Nanobody mutations against a bacterial virulence factor domain

The target is a virulence factor domain-containing protein from bacteria.

Target sequence: MAHYQVLYWDDIPTQVKAWDEFDEAKVQLDPVFMERVDARAQKEGKIDSASYLGAFKWSDPQEREGEADDVADELKLELEAKYL

Starting nanobody, numbered sequentially along the chain: QVQLVESGGGLVQPGGSLRLSCAASGSISSVSVRGWYRQAPGKQRELVAHITNYGRAYYADSVKGRFTISRDNAKNTVYLQMNSLKPEDTAVYYCNERYLDDSRPGSTNPVIEESWGQGTQVTVSS

Modelled complex:
Amino acid sequence: MAHYQVLYWDDIPTQVKAWDEFDEAKVQLDPVFMERVDARAQKEGKIDSASYLGAFKWSDPQEREGEADDVADELKLELEAKYL
Amino acid sequence: QVQLVESGGGLVQPGGSLRLSCAASGSISSVSVRGWYRQAPGKQRELVAHITNYGRAYYADSVKGRFTISRDNAKNTVYLQMNSLKPEDTAVYYCNERYLDDSRPGSTNPVIEESWGQGTQVTVSS
């Protein structure tokens, strides 16, 4: 059983972290997601560092069966399939 | 904690050029913005330019077309190329980094940390 969170910039996922009693894992999503973040930040005028960084939020912690690294990899694939 | 070291300031004539460097050491976040601020005597500190760790740059209107910010990720260093310098550019230039501290599992609001360099003087004088 692992816990996980997804790092969003507004509604754009960028990164997954997962942890269990033994390990922690972090995975970055496909680079296209940060390219989308940067494009939207420019379009919306969130160009100062406080506005840019302030739009990052971790999702509420969720649980999933599996070890931390497997859960992080699984979520990366799911998010990429959903949004790419 | 990120530590920042600036270099490259000095005295130049109007129309001259300088290149500032800001090297970082310590823990490096996957999400950060590094930039240059300046403060002239009797004035408030103002943003000059900043760049994300993914390469997106922003410039204050007063320096657009004259200054270029760039990043060398291999050296963890940000540069500010300052061309066509004017007396009004005279100030202490400070490197700043803001970054997400992602060391706390379970929190939904990331903590934004900030580091400042000690500053480097730029003087543009006839």

All structures and outcomes here are computed predictions, and none has been confirmed by experiment.

What happens when Y54A in CDR2 and S107T in CDR3 are made in the starting nanobody?

Result: The mutant ranks better and becomes the running best. Tyr54 hydrogen-bonds to target Gln28 and rests against target Met34, whereas alanine only grazes the surface. Thr107 keeps the backbone hydrogen bond to target Gln5, and binder Thr52 gains contact with target Asp38. Removing the bulky ring may let CDR2 settle closer, though neither mutation is tested alone.

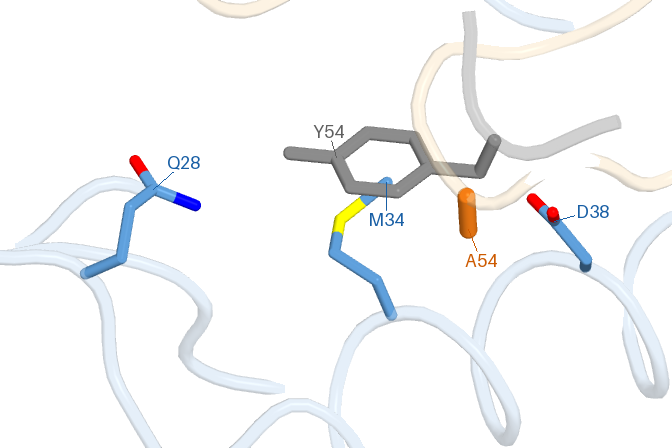
Y54A beside target Gln28, Met34 and Asp38, with the old side chain gray, the new one orange and target residues blue. Throughout, dashed lines are the polar contacts of just the one model drawn; the text counts only contacts that most of the models share.

What does S30N do in CDR1?

Result: Predicted binding is essentially unchanged, and the running best stays. Ser30's hydrogen bond to target Gln15 disappears, and asparagine only brushes target Gln28. Elsewhere, the backbone of binder Ser103 gains a hydrogen bond to target Lys17. The Gln15 bond may be dispensable, or the new one may offset its loss.

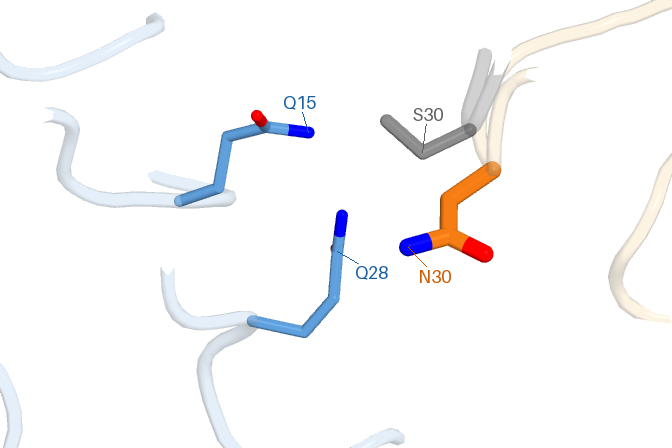
S30N with target Gln15 and Gln28.

How does T52G in CDR2 fare together with Y99W in CDR3?

Result: The pair comes out behind in the prediction and is dropped. Thr52 hydrogen-bonds to target Asp38 and lies against both it and target Tyr52, while glycine has no lasting contact. Binder position 99 only skims target Leu53 with either ring. The likelier cause is therefore the loss of threonine, whose hydroxyl and methyl groups suit a carboxylate beside an aromatic ring.

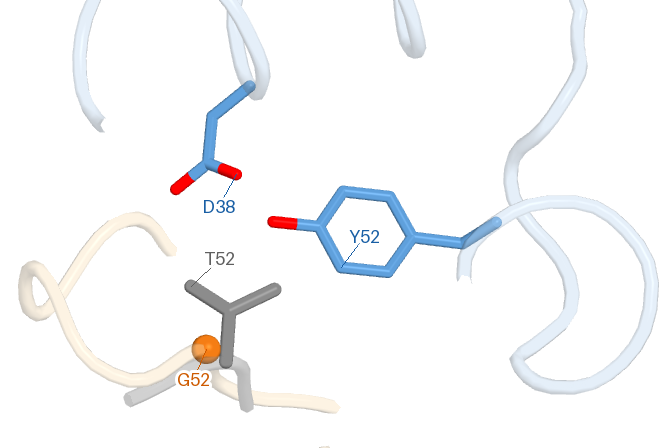
T52G with target Asp38 and Tyr52.

What is the effect of S30A with H50D in CDR2?

Result: The combination is predicted to be tolerated, but it is not kept. Ala30 cannot hydrogen-bond to target Gln15. His50 bonds to the backbone of target Ile47 and presses against target Asp48, whereas the shorter aspartate just reaches target Ser49. These losses cost surprisingly little, suggesting that neither original side chain is essential here.

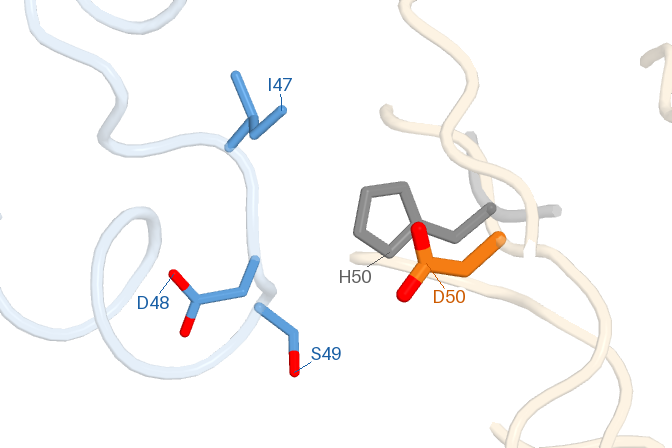
H50D with target Ile47, Asp48 and Ser49.

How do T107Q and I112P affect CDR3?

Result: Predicted affinity decreases, so the running best stands. Gln107 loses the backbone hydrogen bond to target Gln5, and Pro112 gives up isoleucine's hydrophobic contact with target Leu53. Binder Pro110 also parts from target Lys57, although the backbone of binder Arg104 gains a bond to target Lys17. Changes at several places suggest a shifted loop, which either mutation could cause.

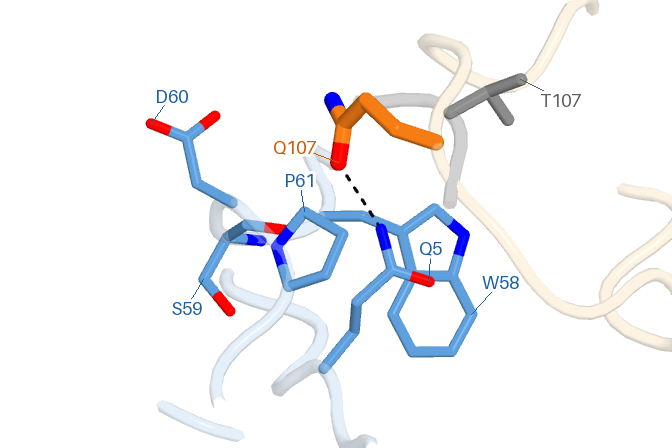
T107Q with target Gln5, Trp58 and Asp60.

What follows from P110D in CDR3?

Result: This mutant ranks worse and is set aside. Pro110 nestles against target Phe56, Lys57 and Trp58. Aspartate trades that fit for a hydrogen bond to Trp58, and binder Leu100 loses touch with target Leu53. This largely aromatic patch appears to prefer a nonpolar ring to a charge, and proline may also hold the loop in shape.

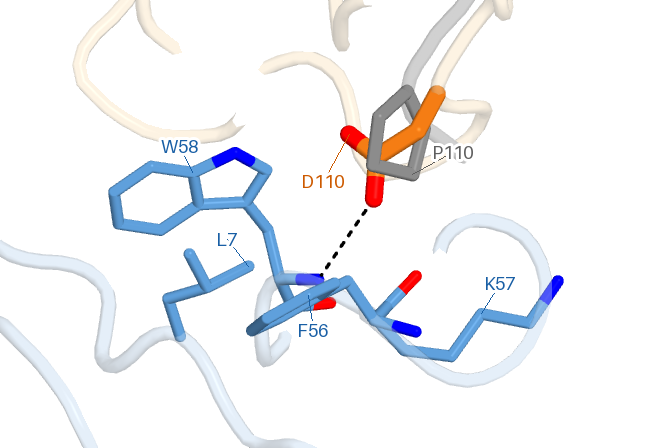
P110D with target Phe56, Lys57 and Trp58.

What about S30A combined with T108N in CDR3?

Result: The prediction comes out about level, and neither mutation is carried forward. Ala30 again loses the bond to target Gln15. Asn108 preserves the backbone-to-backbone hydrogen bond with target Trp58 and adds bonds to target Asp60 and the backbones of Trp58 and Ser59. These bring no net gain, perhaps because they merely replace bonds to water.

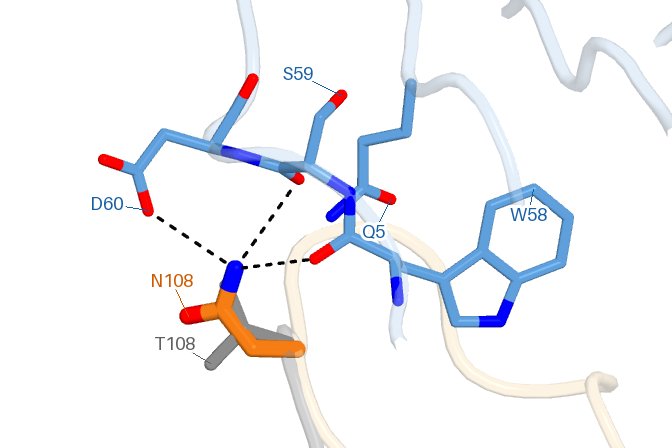
T108N with target Trp58, Ser59 and Asp60.

How does the design respond to R56N in CDR2 and I112G in CDR3?

Result: Predicted binding is far weaker, and the pair is discarded. In the running best, Arg56 lies against target Asp38 and Ile112 against target Leu53. The mutant has no reliable predicted binding position, so its contacts cannot be read. Glycine removes a hydrophobic side chain and may loosen CDR3, but the asparagine could contribute too.

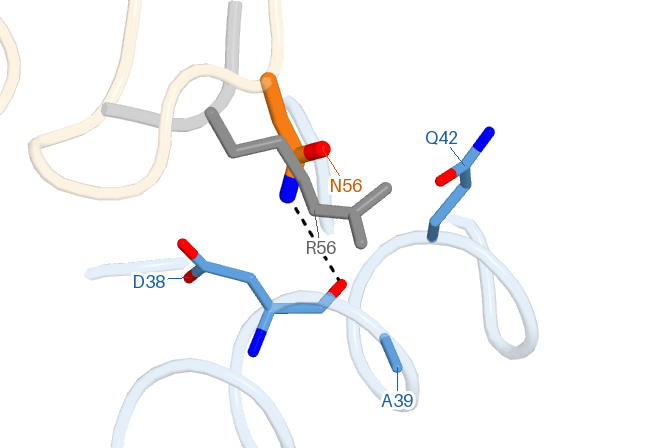
R56N with target Asp38, Ala39 and Gln42.

What do R56T in CDR2 and R104P in CDR3 do?

Result: Predicted affinity increases, making this the running best. Arg56 only leans on target Asp38, whereas threonine also hydrogen-bonds to it and touches target Gln42. A short hydroxyl side chain seems to fit this helix well. Pro104, like the arginine, hardly meets target Lys17, but the backbone of binder Ser103 now bonds to that lysine. Proline may steady the loop, so either mutation could be helping.

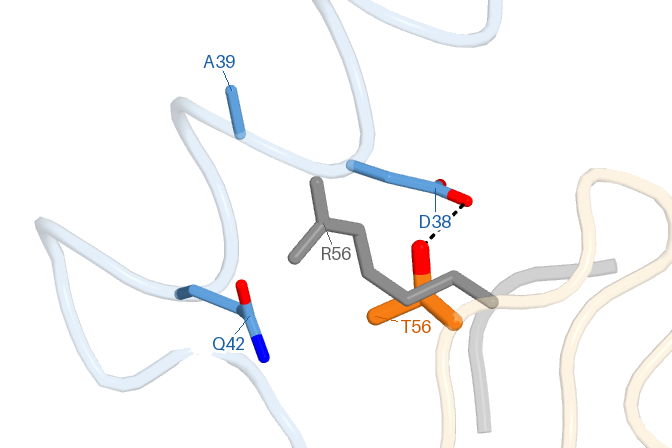
R56T with target Asp38, Ala39 and Gln42.

How do S30Q and V31L play out in CDR1?

Result: The mutant ranks worse and is not adopted. Gln30 makes no consistent contact in place of the bond to target Gln15, while Leu31 still sits on target Phe56, as valine does. Earlier mutants lose the Gln15 bond without penalty, so the larger side chains may fit poorly, though the contacts do not show how.

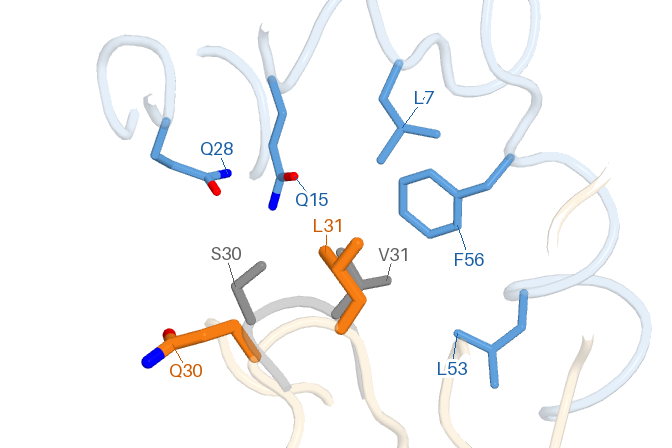
V31L and S30Q with target Gln15, Gln28 and Phe56.

What does D101A change in CDR3?

Result: It is predicted to be advantageous and joins the running best. Neither aspartate nor alanine keeps contact with the target, so the contacts do not explain the gain. Removing a negative charge may ease repulsion from this acidic target, or alanine may favor the loop's bound shape.

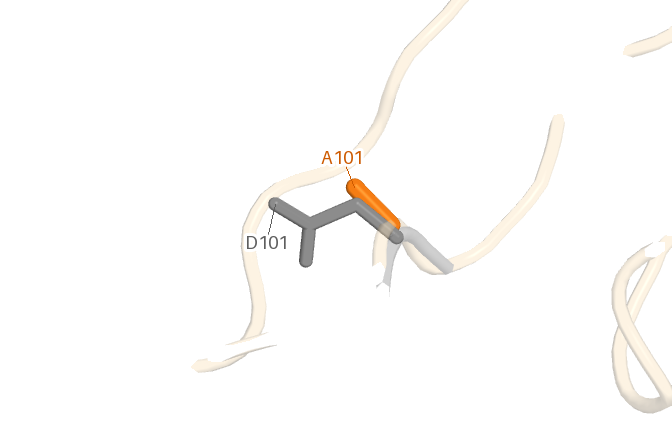
D101A, with no target residue close enough to be drawn.

What comes of T52E in CDR2 with S103A in CDR3?

Result: Predicted binding is weaker, and the running best is retained. Glu52 still touches target Tyr52, but it replaces a hydrogen bond to target Asp38 with a nearby negative charge, a plausible source of repulsion. Ala103 loses the backbone bond to target Lys17. New contacts from binder Asn53 and Ala54 to target Met34, Glu35 and Asp38 do not make up the difference.

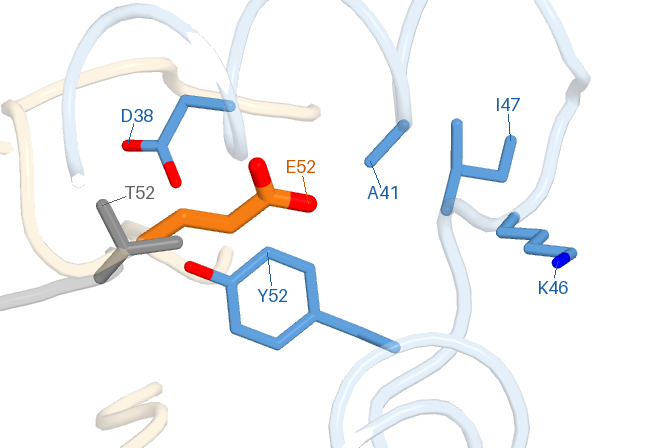
T52E with target Asp38 and Tyr52.

How does R34M in CDR1 fare alongside R98M in CDR3?

Result: The pair comes out ahead in the prediction and becomes the running best. Arg98 hydrogen-bonds to target Ser49 and touches target Ala50. Methionine lies along both and reaches target Leu53, a good match for this largely nonpolar helix face. Binder His50 now bonds to Ser49, and binder Ala54 meets target Met34. Binder position 34 has no stable target contact before or after, though it could act indirectly.

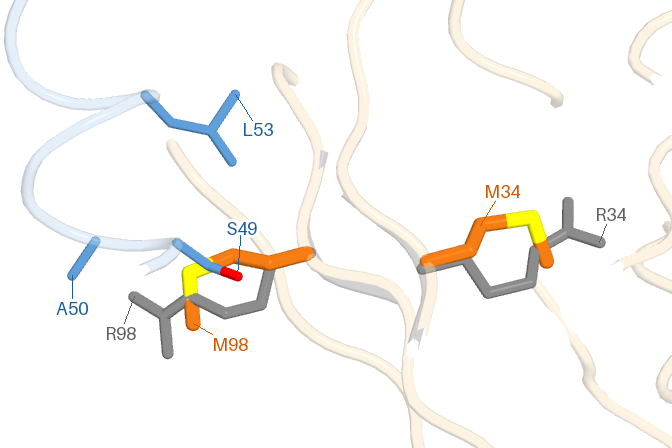
R98M and R34M with target Ser49, Ala50 and Leu53.

What happens with V33M in CDR1 and G106M in CDR3?

Result: The mutant ranks far worse and is dropped. Val33 fits against target Ser49, Tyr52 and Leu53. Met33 loses Leu53, and binder Met98 loses both Ala50 and Leu53, suggesting that the longer side chain crowds this cluster. Met106 keeps the backbone bond to target Gln5 and adds contact with target Trp19 and Pro61, but replacing glycine could strain the loop. New bonds from binder Ser30 to target Gln28 and from the binder Pro104 backbone to target Lys17 do not compensate.

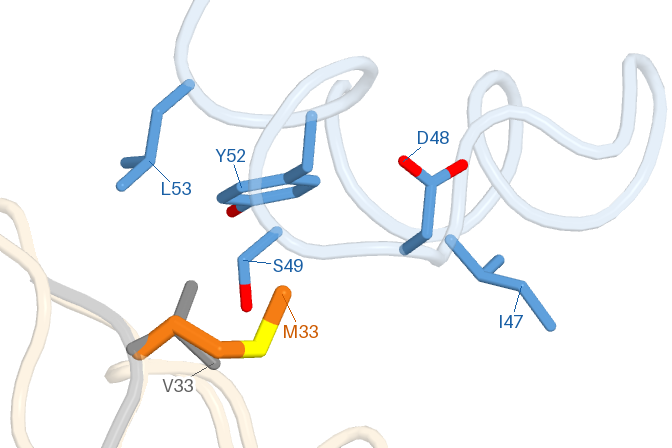
V33M with target Ser49, Tyr52 and Leu53.

What is the effect of H50M in CDR2 with T107L in CDR3?

Result: The combination is predicted to be damaging and is not kept. Met50 rests on target Ile47 and Asp48 but lacks histidine's hydrogen bonds to the Ile47 backbone and Ser49. Binder Thr56 also loses target Gln42, while Leu107 retains its backbone bond to target Gln5. The lost bonds may matter, yet aspartate at binder position 50 is tolerated in an earlier design, so the cause remains uncertain.

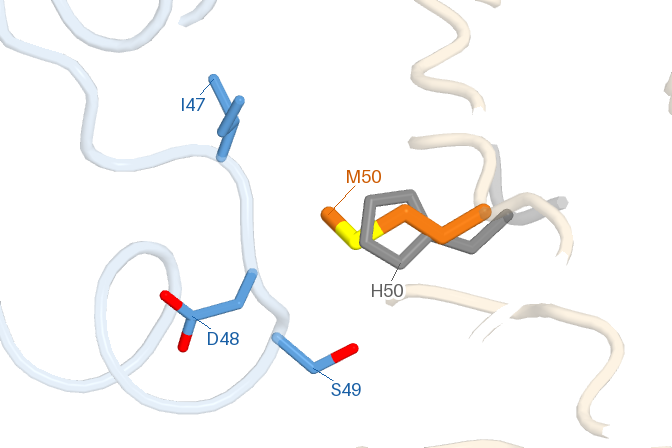
H50M with target Ile47, Asp48 and Ser49.

How do D102I and T108L affect CDR3?

Result: Predicted affinity holds roughly steady, and the running best stays. Ile102 gives up a salt bridge with target Lys26, which apparently adds little. Leu108 keeps the backbone pairing with target Trp58, as threonine and asparagine do, suggesting that this position works mainly through its backbone.

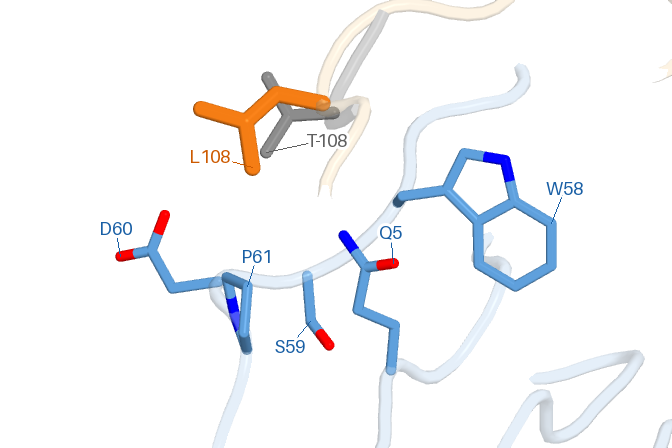
T108L with target Gln5, Trp58 and Asp60.

Which design is best overall?

The design carrying R34M, Y54A, R56T, R98M, D101A, R104P and S107T ranks far better than the start, and its interface is predicted with confidence.

Final sequence: QVQLVESGGGLVQPGGSLRLSCAASGSISSVSVMGWYRQAPGKQRELVAHITNAGTAYYADSVKGRFTISRDNAKNTVYLQMNSLKPEDTAVYYCNEMYLADSPPGTTNPVIEESWGQGTQVTVSS

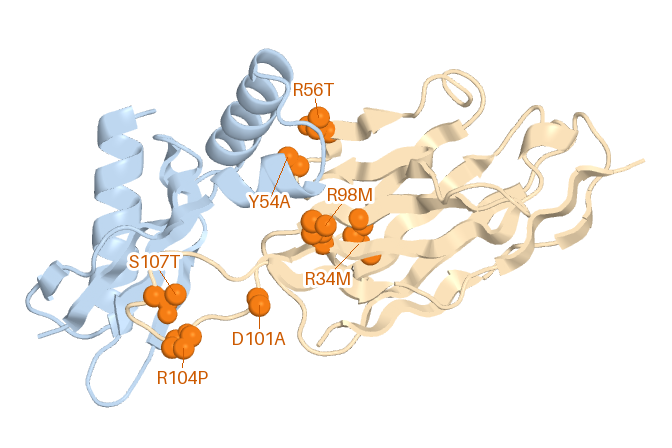
The final complex, with the target pale blue, the binder pale orange and side chains that differ from the start as orange spheres.

What does this target want from a binder?

The predictions favor close nonpolar contact around target Leu53 and Phe56, supplied by binder Val31, Val33, Met98, Leu100 and Ile112, with binder Pro110 against target Phe56 to Trp58. Near target Asp38, they favor short hydrogen-bonding threonines at binder positions 52 and 56, with a small alanine at 54. CDR3 also attaches through backbone bonds to target Gln5, Lys17 and Trp58, and benefits from alanine instead of aspartate at 101. Binder positions 30, 102 and 108 appear more forgiving.

The predictions disfavor aspartate at binder position 110. With less certainty, since these mutations come in pairs, they also disfavor glycine or glutamate at 52, extra bulk at 31, 33 or 106, methionine at 50, side chains larger than threonine at 107, and glycine or proline at 112.